A tryptophan, set on a helix among other nonpolar side chains, marks this site on the alpha-type protein kinase domain of human TRPM6 (transient receptor potential cation channel subfamily M member 6). Variants of a 70-residue helical minibinder are compared against it. All effects on binding are estimated from modeled structures, and none has been tested by experiment.

Target sequence: NLDKSMSSWSQRGRAAMIQVLSREEMDGGLRKAMRVVSTWSEDDILKPGQVFIVKSFLPEVVRTWHKIFQESTVLHLCLREIQQQRAAQKLIYTFNQVKPQTIPYTPRFLEVFLIYCHSANQWLTIEKYMTGEFRKYNNNNGDEITPTNTLEELMLAFSHWTYEYTRGELLVLDLQGVGENLTDPSVIKPEVKQSRGMVFGPANLGEDAIRNFIAKHHCNSCCRKLKLPDL

Starting binder: MDEDDKDILLLLIHSHYLLNKIKNLSPEEFYKAQAKFIERLKEVAEKHEPDKFEEYKKIFNDFVEKLKKR

Predicted starting complex, target first:
Amino acid sequence: NLDKSMSSWSQRGRAAMIQVLSREEMDGGLRKAMRVVSTWSEDDILKPGQVFIVKSFLPEVVRTWHKIFQESTVLHLCLREIQQQRAAQKLIYTFNQVKPQTIPYTPRFLEVFLIYCHSANQWLTIEKYMTGEFRKYNNNNGDEITPTNTLEELMLAFSHWTYEYTRGELLVLDLQGVGENLTDPSVIKPEVKQSRGMVFGPANLGEDAIRNFIAKHHCNSCCRKLKLPDL
Amino acid sequence: MDEDDKDILLLLIHSHYLLNKIKNLSPEEFYKAQAKFIERLKEVAEKHEPDKFEEYKKIFNDFVEKLKKR
């Protein structure tokens, strides 16, 4: 049951041997997830025996995008997912530095890496497997749970904090994960500097998401401890 | 990256954002967002492949309907 090696895309690419353990669906998404284990990797970039999640775009999604855009679409979107999660991690790192130390949680976003599967001839992302109950705290349209504990309040307060900290230039939504480990966030921007045709593009969708977040968000105890202004 | 490659990349990013909203926007909100995407698709297609716009529009809209059924 030995799968062929996959390598990360970089100037100094590294080989790895990965065995698929199970296939898992990502509800409502454009990607699917596979639980895998590393059996070997160059320079132990994927420690042997460690379990990971590999995410790939669904074949029908890729075929449709290829018909319209033709090439390199999957690679670009994988890189964008990685960049988005790294941006969220930079924000949450700062958040942890400034939040009151009486809050006993230190949430983080998992590192996400680019990987290439030679047998499928396709780009994917890989991240550490999280053991435990997966939770989603808010979505990309500003809907949020009613929090019932401090961790849930902190997650919702983090979204609010990102909006205030960046003076309205970013909002992190789709907070989800296991315990303190988060993955697959959305980093939402309002309209960036106008270019011709961009008025109706991604920035327009970002403005709607921010407006909806402001309308739907209920400040909680953690928001007040962080001294965030009411929205 | 030249301006034409940037337009195509931004259109790809736009489609990705739009499709990820399909479950969270009301039908009216999504329809309006979809219409804005199609308008941008038209502008980009007319620069590169003007005879292909109607084909791309149909491919994309059919795909949206398929995703709504999931």

Each round mutates the working design, meaning the best binder so far. Mutations always refer to binder residues.

## Round 1

Q: What happens when Lys21 goes to Ala and Ala33 to Leu?

A: Predicted binding is far weaker, and the binder has no reliable placement. Lys21, on its first helix, normally hydrogen-bonds to the backbone of target Asn140, while Ala33, on the second, grazes target Leu205. The lost bond, the added bulk or both could be responsible.

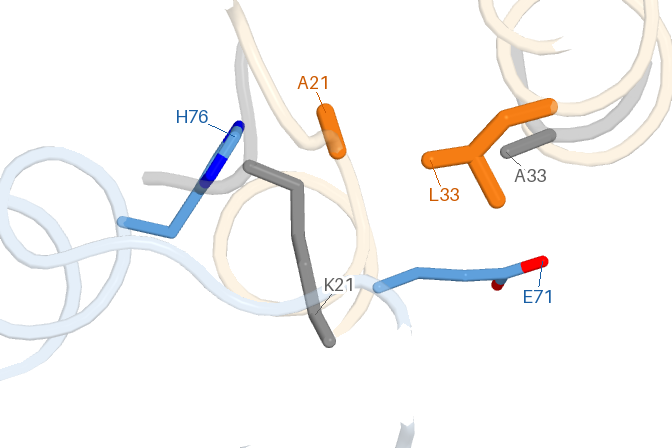
Lys21 to Ala and Ala33 to Leu, with the old binder overlaid on the new pose, old side chains gray, new ones orange, and target Glu71 and His76 blue. The close-ups each come from a single predicted structure, whose polar contacts are dashed; some don't hold up in repeat predictions, and the text doesn't count them.

## Round 2

Q: How does Ser15 to Phe, on the first helix, fare?

A: It is expected to hurt. A hydrogen bond to target Trp65 gives way to packing, and binder Leu12, His16 and Tyr17 lose contacts. The large ring probably unsettles a close fit.

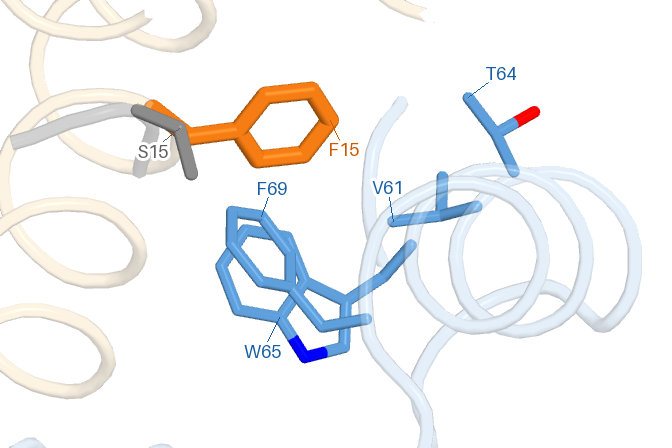
Ser15 to Phe, with target Val61, Thr64, Trp65 and Phe69.

## Round 3

Q: What does Leu10 to Trp do?

A: The variant is inferior by the score. Leucine rests against target Met198, whereas tryptophan meets target Arg196, Gly197 and Ala203 and bonds to the Arg196 backbone. Further along the helix, binder Ser15 and His16 lose their contacts with target Trp65, which may outweigh those gains.

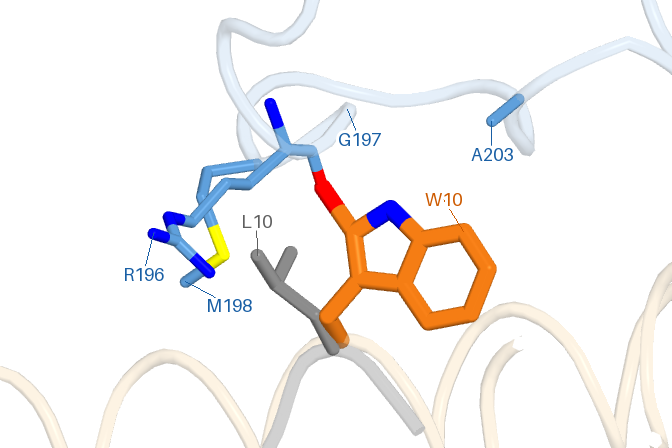
Leu10 to Trp, with target Arg196, Gly197, Met198 and Ala203.

## Round 4

Q: What follows from Leu9 to Lys with Leu67 to Val?

A: Predicted binding is about the same, so neither is kept. Lysine lies against target His76 as leucine does, plausibly through its hydrocarbon stem. Position 67, on the third helix, only brushes the target near Leu30 with either side chain.

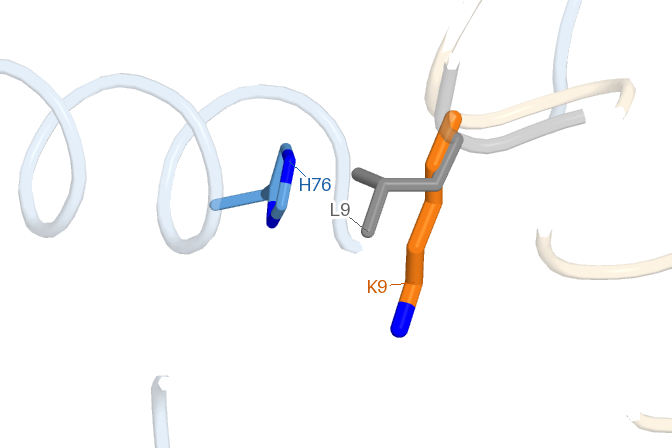
Leu9 to Lys beside target His76.

## Round 5

Q: How do Leu18 to Glu and Lys66 to Val affect the design?

A: They are expected to hurt badly, leaving no dependable model of the complex. Beforehand, Leu18 only skims target Leu205, and Lys66 target Glu60, so contacts explain little. A charge at position 18 might disturb the binder's own fold.

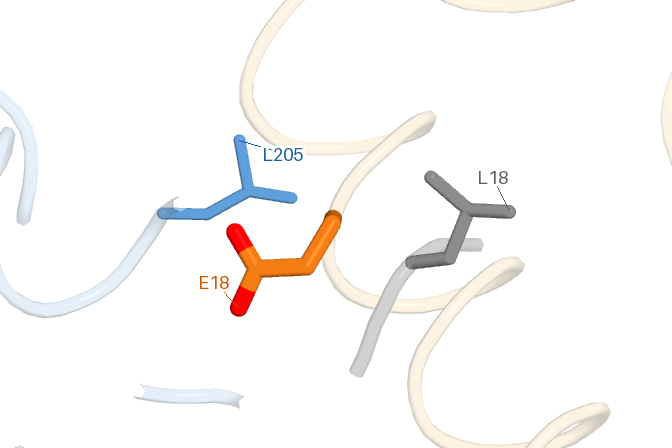
Leu18 to Glu, with target Leu205.

## Round 6

Q: What about Leu12 to Val with Glu39 to Leu?

A: The variant is level by the score and is set aside. Valine keeps leucine's contacts with target Trp65, Phe69, Thr73 and Leu77, suggesting that this patch accepts a smaller nonpolar group. Position 39, on the second helix, makes no lasting contact either way.

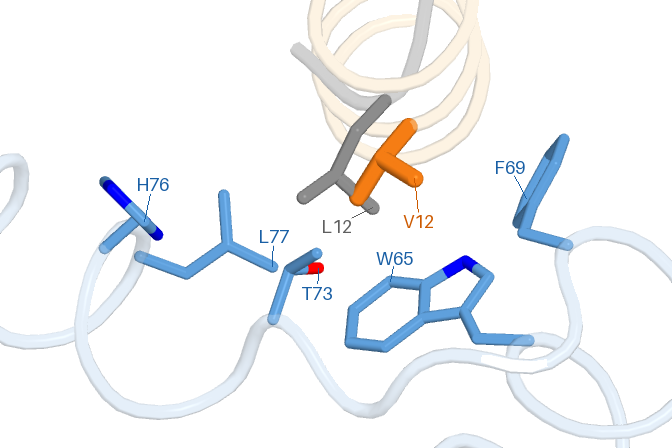
Leu12 to Val, with target Trp65, Phe69, Thr73, His76 and Leu77.

## Round 7

Q: What comes of Phe63 to Gln and Leu67 to Met, both on the third helix?

A: Predicted binding is much weaker, and the binder's position becomes uncertain. In the working design, Phe63 sits against target Glu60, Val61 and Thr64, while Leu67 hardly reaches target Leu30. Losing nonpolar packing at position 63 is a plausible cause, though the mutations are not separated.

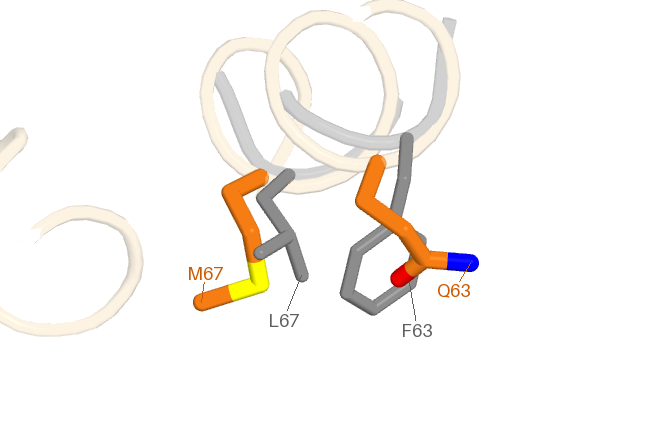
Phe63 to Gln and Leu67 to Met, with the old binder overlaid on the new pose.

## Round 8

Q: Does His14 to Ile change the prediction?

A: Yes, the variant is far inferior by the score, with no trustworthy pose. His14 leans on Pro202 in a target loop. A flat ring may suit proline better than branched isoleucine does.

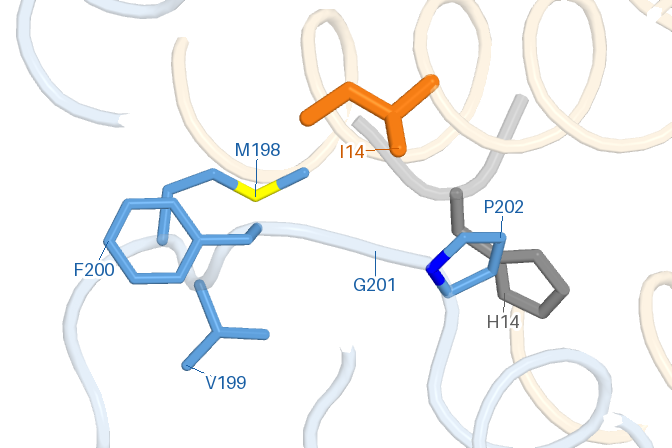
His14 to Ile, with the old binder overlaid on the new pose and target Met198 through Pro202.

## Round 9

Q: How do Asp4 to Arg and Asp5 to Ser, early in the first helix, fare?

A: They are expected to help, and both enter the working design. Neither aspartate holds a steady contact, nor does the new serine. Arg4 just reaches target Gln70 here, and in later modeling forms a salt bridge with target Glu71. Less negative charge near that glutamate may explain the pair's benefit.

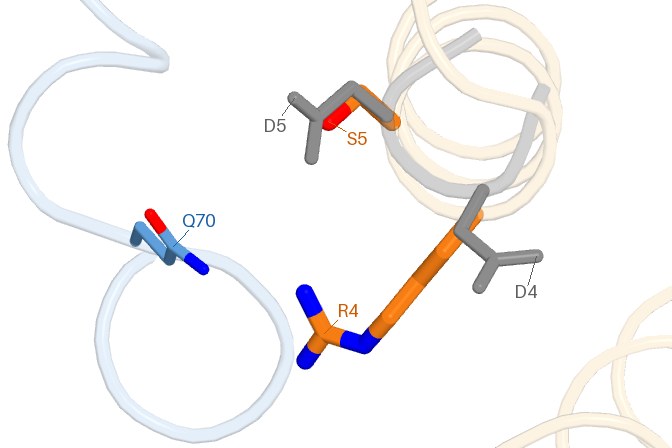
Asp4 to Arg and Asp5 to Ser, with target Gln70.

## Round 10

Q: What is the effect of His16 to Ala with Tyr17 to Asp?

A: Predicted binding is slightly stronger, and both are carried forward. Alanine retains packing against target Trp65 and Leu77 but gives up histidine's hydrogen bond to target Arg80. Position 17 trades tyrosine's packing on target Pro202 and Leu205 for a salt bridge to that same arginine, which may compensate.

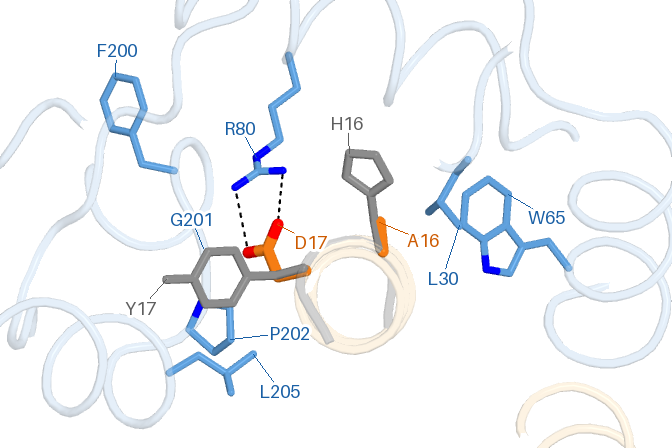
His16 to Ala and Tyr17 to Asp, with target residues including Trp65, Arg80, Pro202 and Leu205.

## Round 11

Q: Where do Asn24 to Thr and Ala45 to Ser leave the design?

A: They are expected to make little difference and are not adopted. Threonine loses the hydrogen bond to target Asn139 but still touches it and bonds to target Asn140 and Asn141, apparently enough for this polar loop. Position 45 has no steady contact in either form.

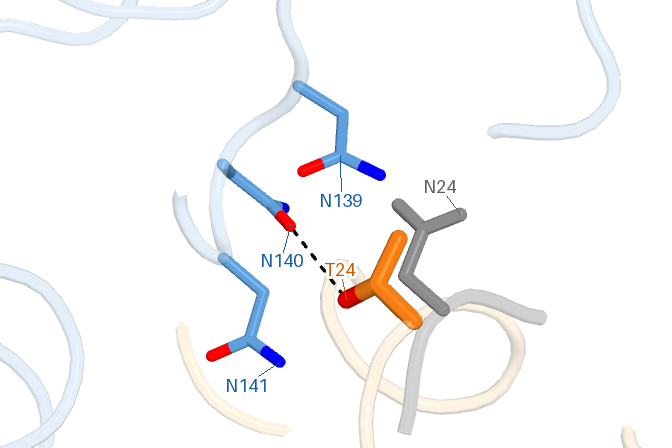
Asn24 to Thr, with target Asn139, Asn140 and Asn141.

## Round 12

Q: And Arg4 to Gln with Asn24 to Lys?

A: Predicted binding hardly moves, so the working design stands. Glutamine drops the salt bridge to target Glu71, suggesting that it is not essential. Lysine keeps a hydrogen bond to target Asn140, loses those to Asn139 and Asn141, and approaches the like charge of target Lys136. The contacts do not explain why this costs so little.

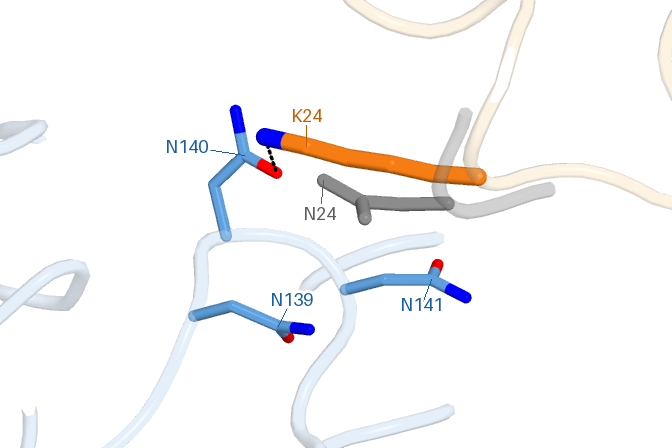
Asn24 to Lys, with target Asn139, Asn140 and Asn141.

## Round 13

Q: What does Phe63 to Val do?

A: It is superior by the score and joins the working design. Valine meets the same target residues, Glu60, Val61 and Thr64. Binder Ile59 now reaches target Thr64, Leu67 reaches target Val61, and Arg70 target Leu58, although binder Phe60 leaves target Ile68. The smaller side chain seems to let the third helix settle more snugly.

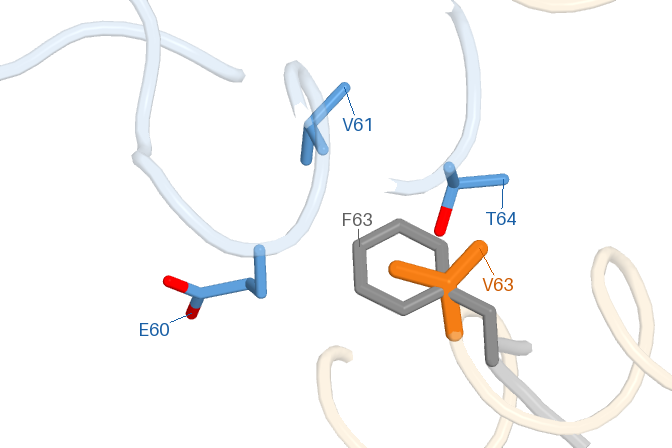
Phe63 to Val, with target Glu60, Val61 and Thr64.

## Round 14

Q: How does Asn20 to Ile with Val63 to Ser compare?

A: Predicted binding is weaker. Isoleucine preserves asparagine's contact with target Leu30 and the backbone hydrogen bond to target Asn140. Serine bonds to target Thr64 but lets go of Glu60 and Val61, so lost packing may be the cost, though neither mutation is tested alone.

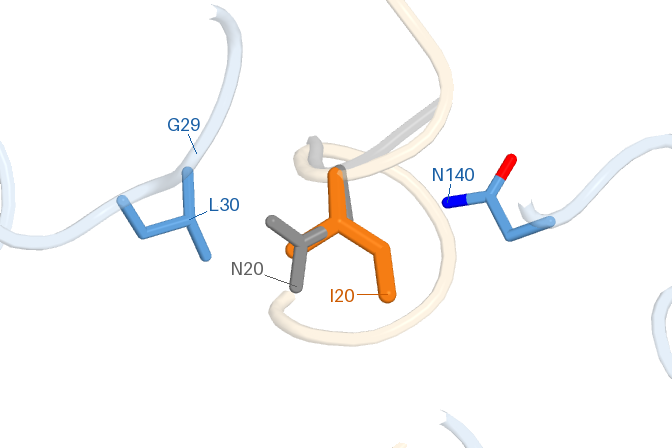
Asn20 to Ile, with target Gly29, Leu30 and Asn140.

## Round 15

Q: What results from Ala16 to Leu with Val63 to Leu?

A: The pair is expected to hurt. Position 16 still touches target Trp65 and Leu77, and position 63 keeps its partners too, but binder His14 shifts from target Pro202 to Ala203. Extra bulk at either position may nudge the binder out of its fit.

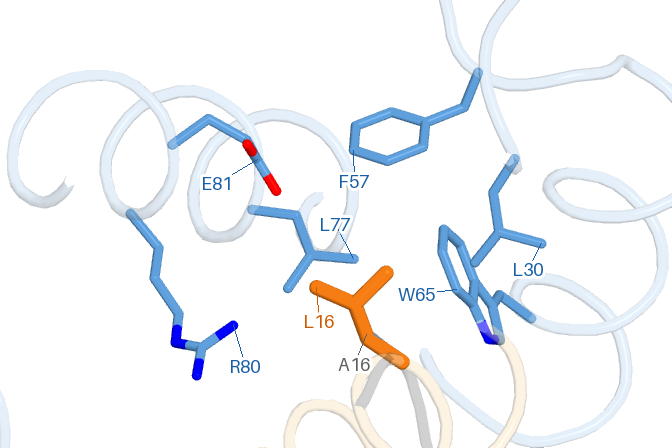
Ala16 to Leu, with target residues including Trp65, Leu77 and Arg80.

## Round 16

Q: What happens with Ser15 to Asp and Asn20 to Val?

A: The variant is far inferior by the score and cannot be placed with confidence. Ser15 otherwise bonds to target Trp65, and Asn20 contacts target Leu30 and Asn140. Burying a charge beside the tryptophan could be costly, as could valine's poor fit to a helix.

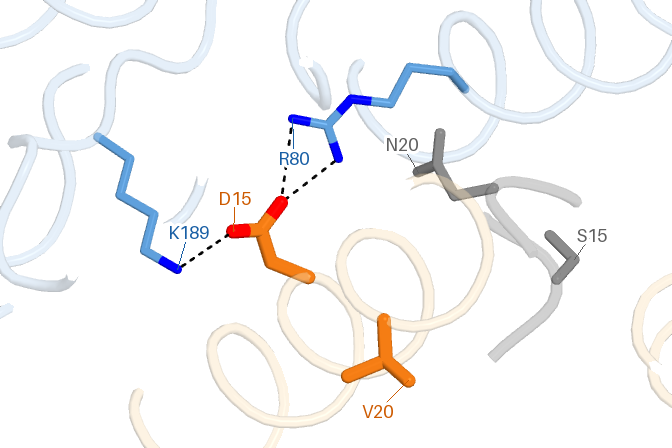
Ser15 to Asp and Asn20 to Val, with the old binder overlaid on the new pose and target Arg80 and Lys189.

## What the predictions favor

The best design carries Asp4 to Arg, Asp5 to Ser, His16 to Ala, Tyr17 to Asp and Phe63 to Val. Its predicted binding is far stronger than the starting binder's, and its interface is modeled with confidence.

Final binder: MDERSKDILLLLIHSADLLNKIKNLSPEEFYKAQAKFIERLKEVAEKHEPDKFEEYKKIFNDVVEKLKKR

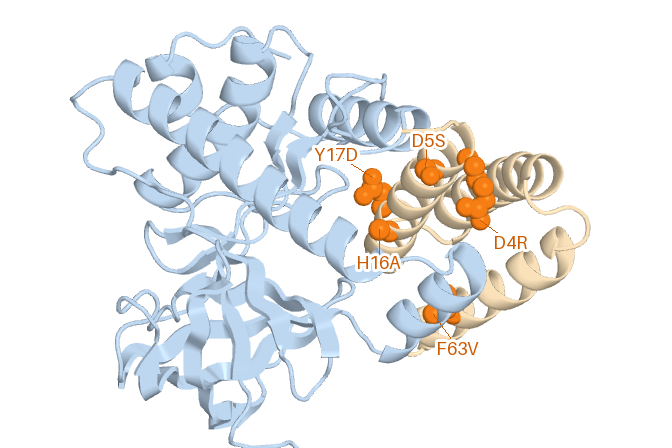
The whole final complex, with the target pale blue, the binder pale orange and side chains that differ from the start as orange spheres.

The binder's first helix carries most of the modeled interface. The predictions favor nonpolar side chains at positions 8, 11 and 12 against target Phe69, a small hydrogen-bonding Ser15 at target Trp65, and His14 against target Pro202. They slightly prefer small Ala16 paired with acidic Asp17, which faces target Arg80. Binder Asn20, Lys21 and Asn24 engage the target's asparagine loop, with other polar residues tolerated at 24. On the third helix, compact, nonpolar valine is the best tried at 63.

The predictions argue against the aspartate pair at binder positions 4 and 5, large rings at 10 or 15, and isoleucine at 14. Less certainly, because the evidence comes from paired mutations, they also disfavor acids at 15 or 18, removing Lys21, leucine at 16 and polar residues at 63.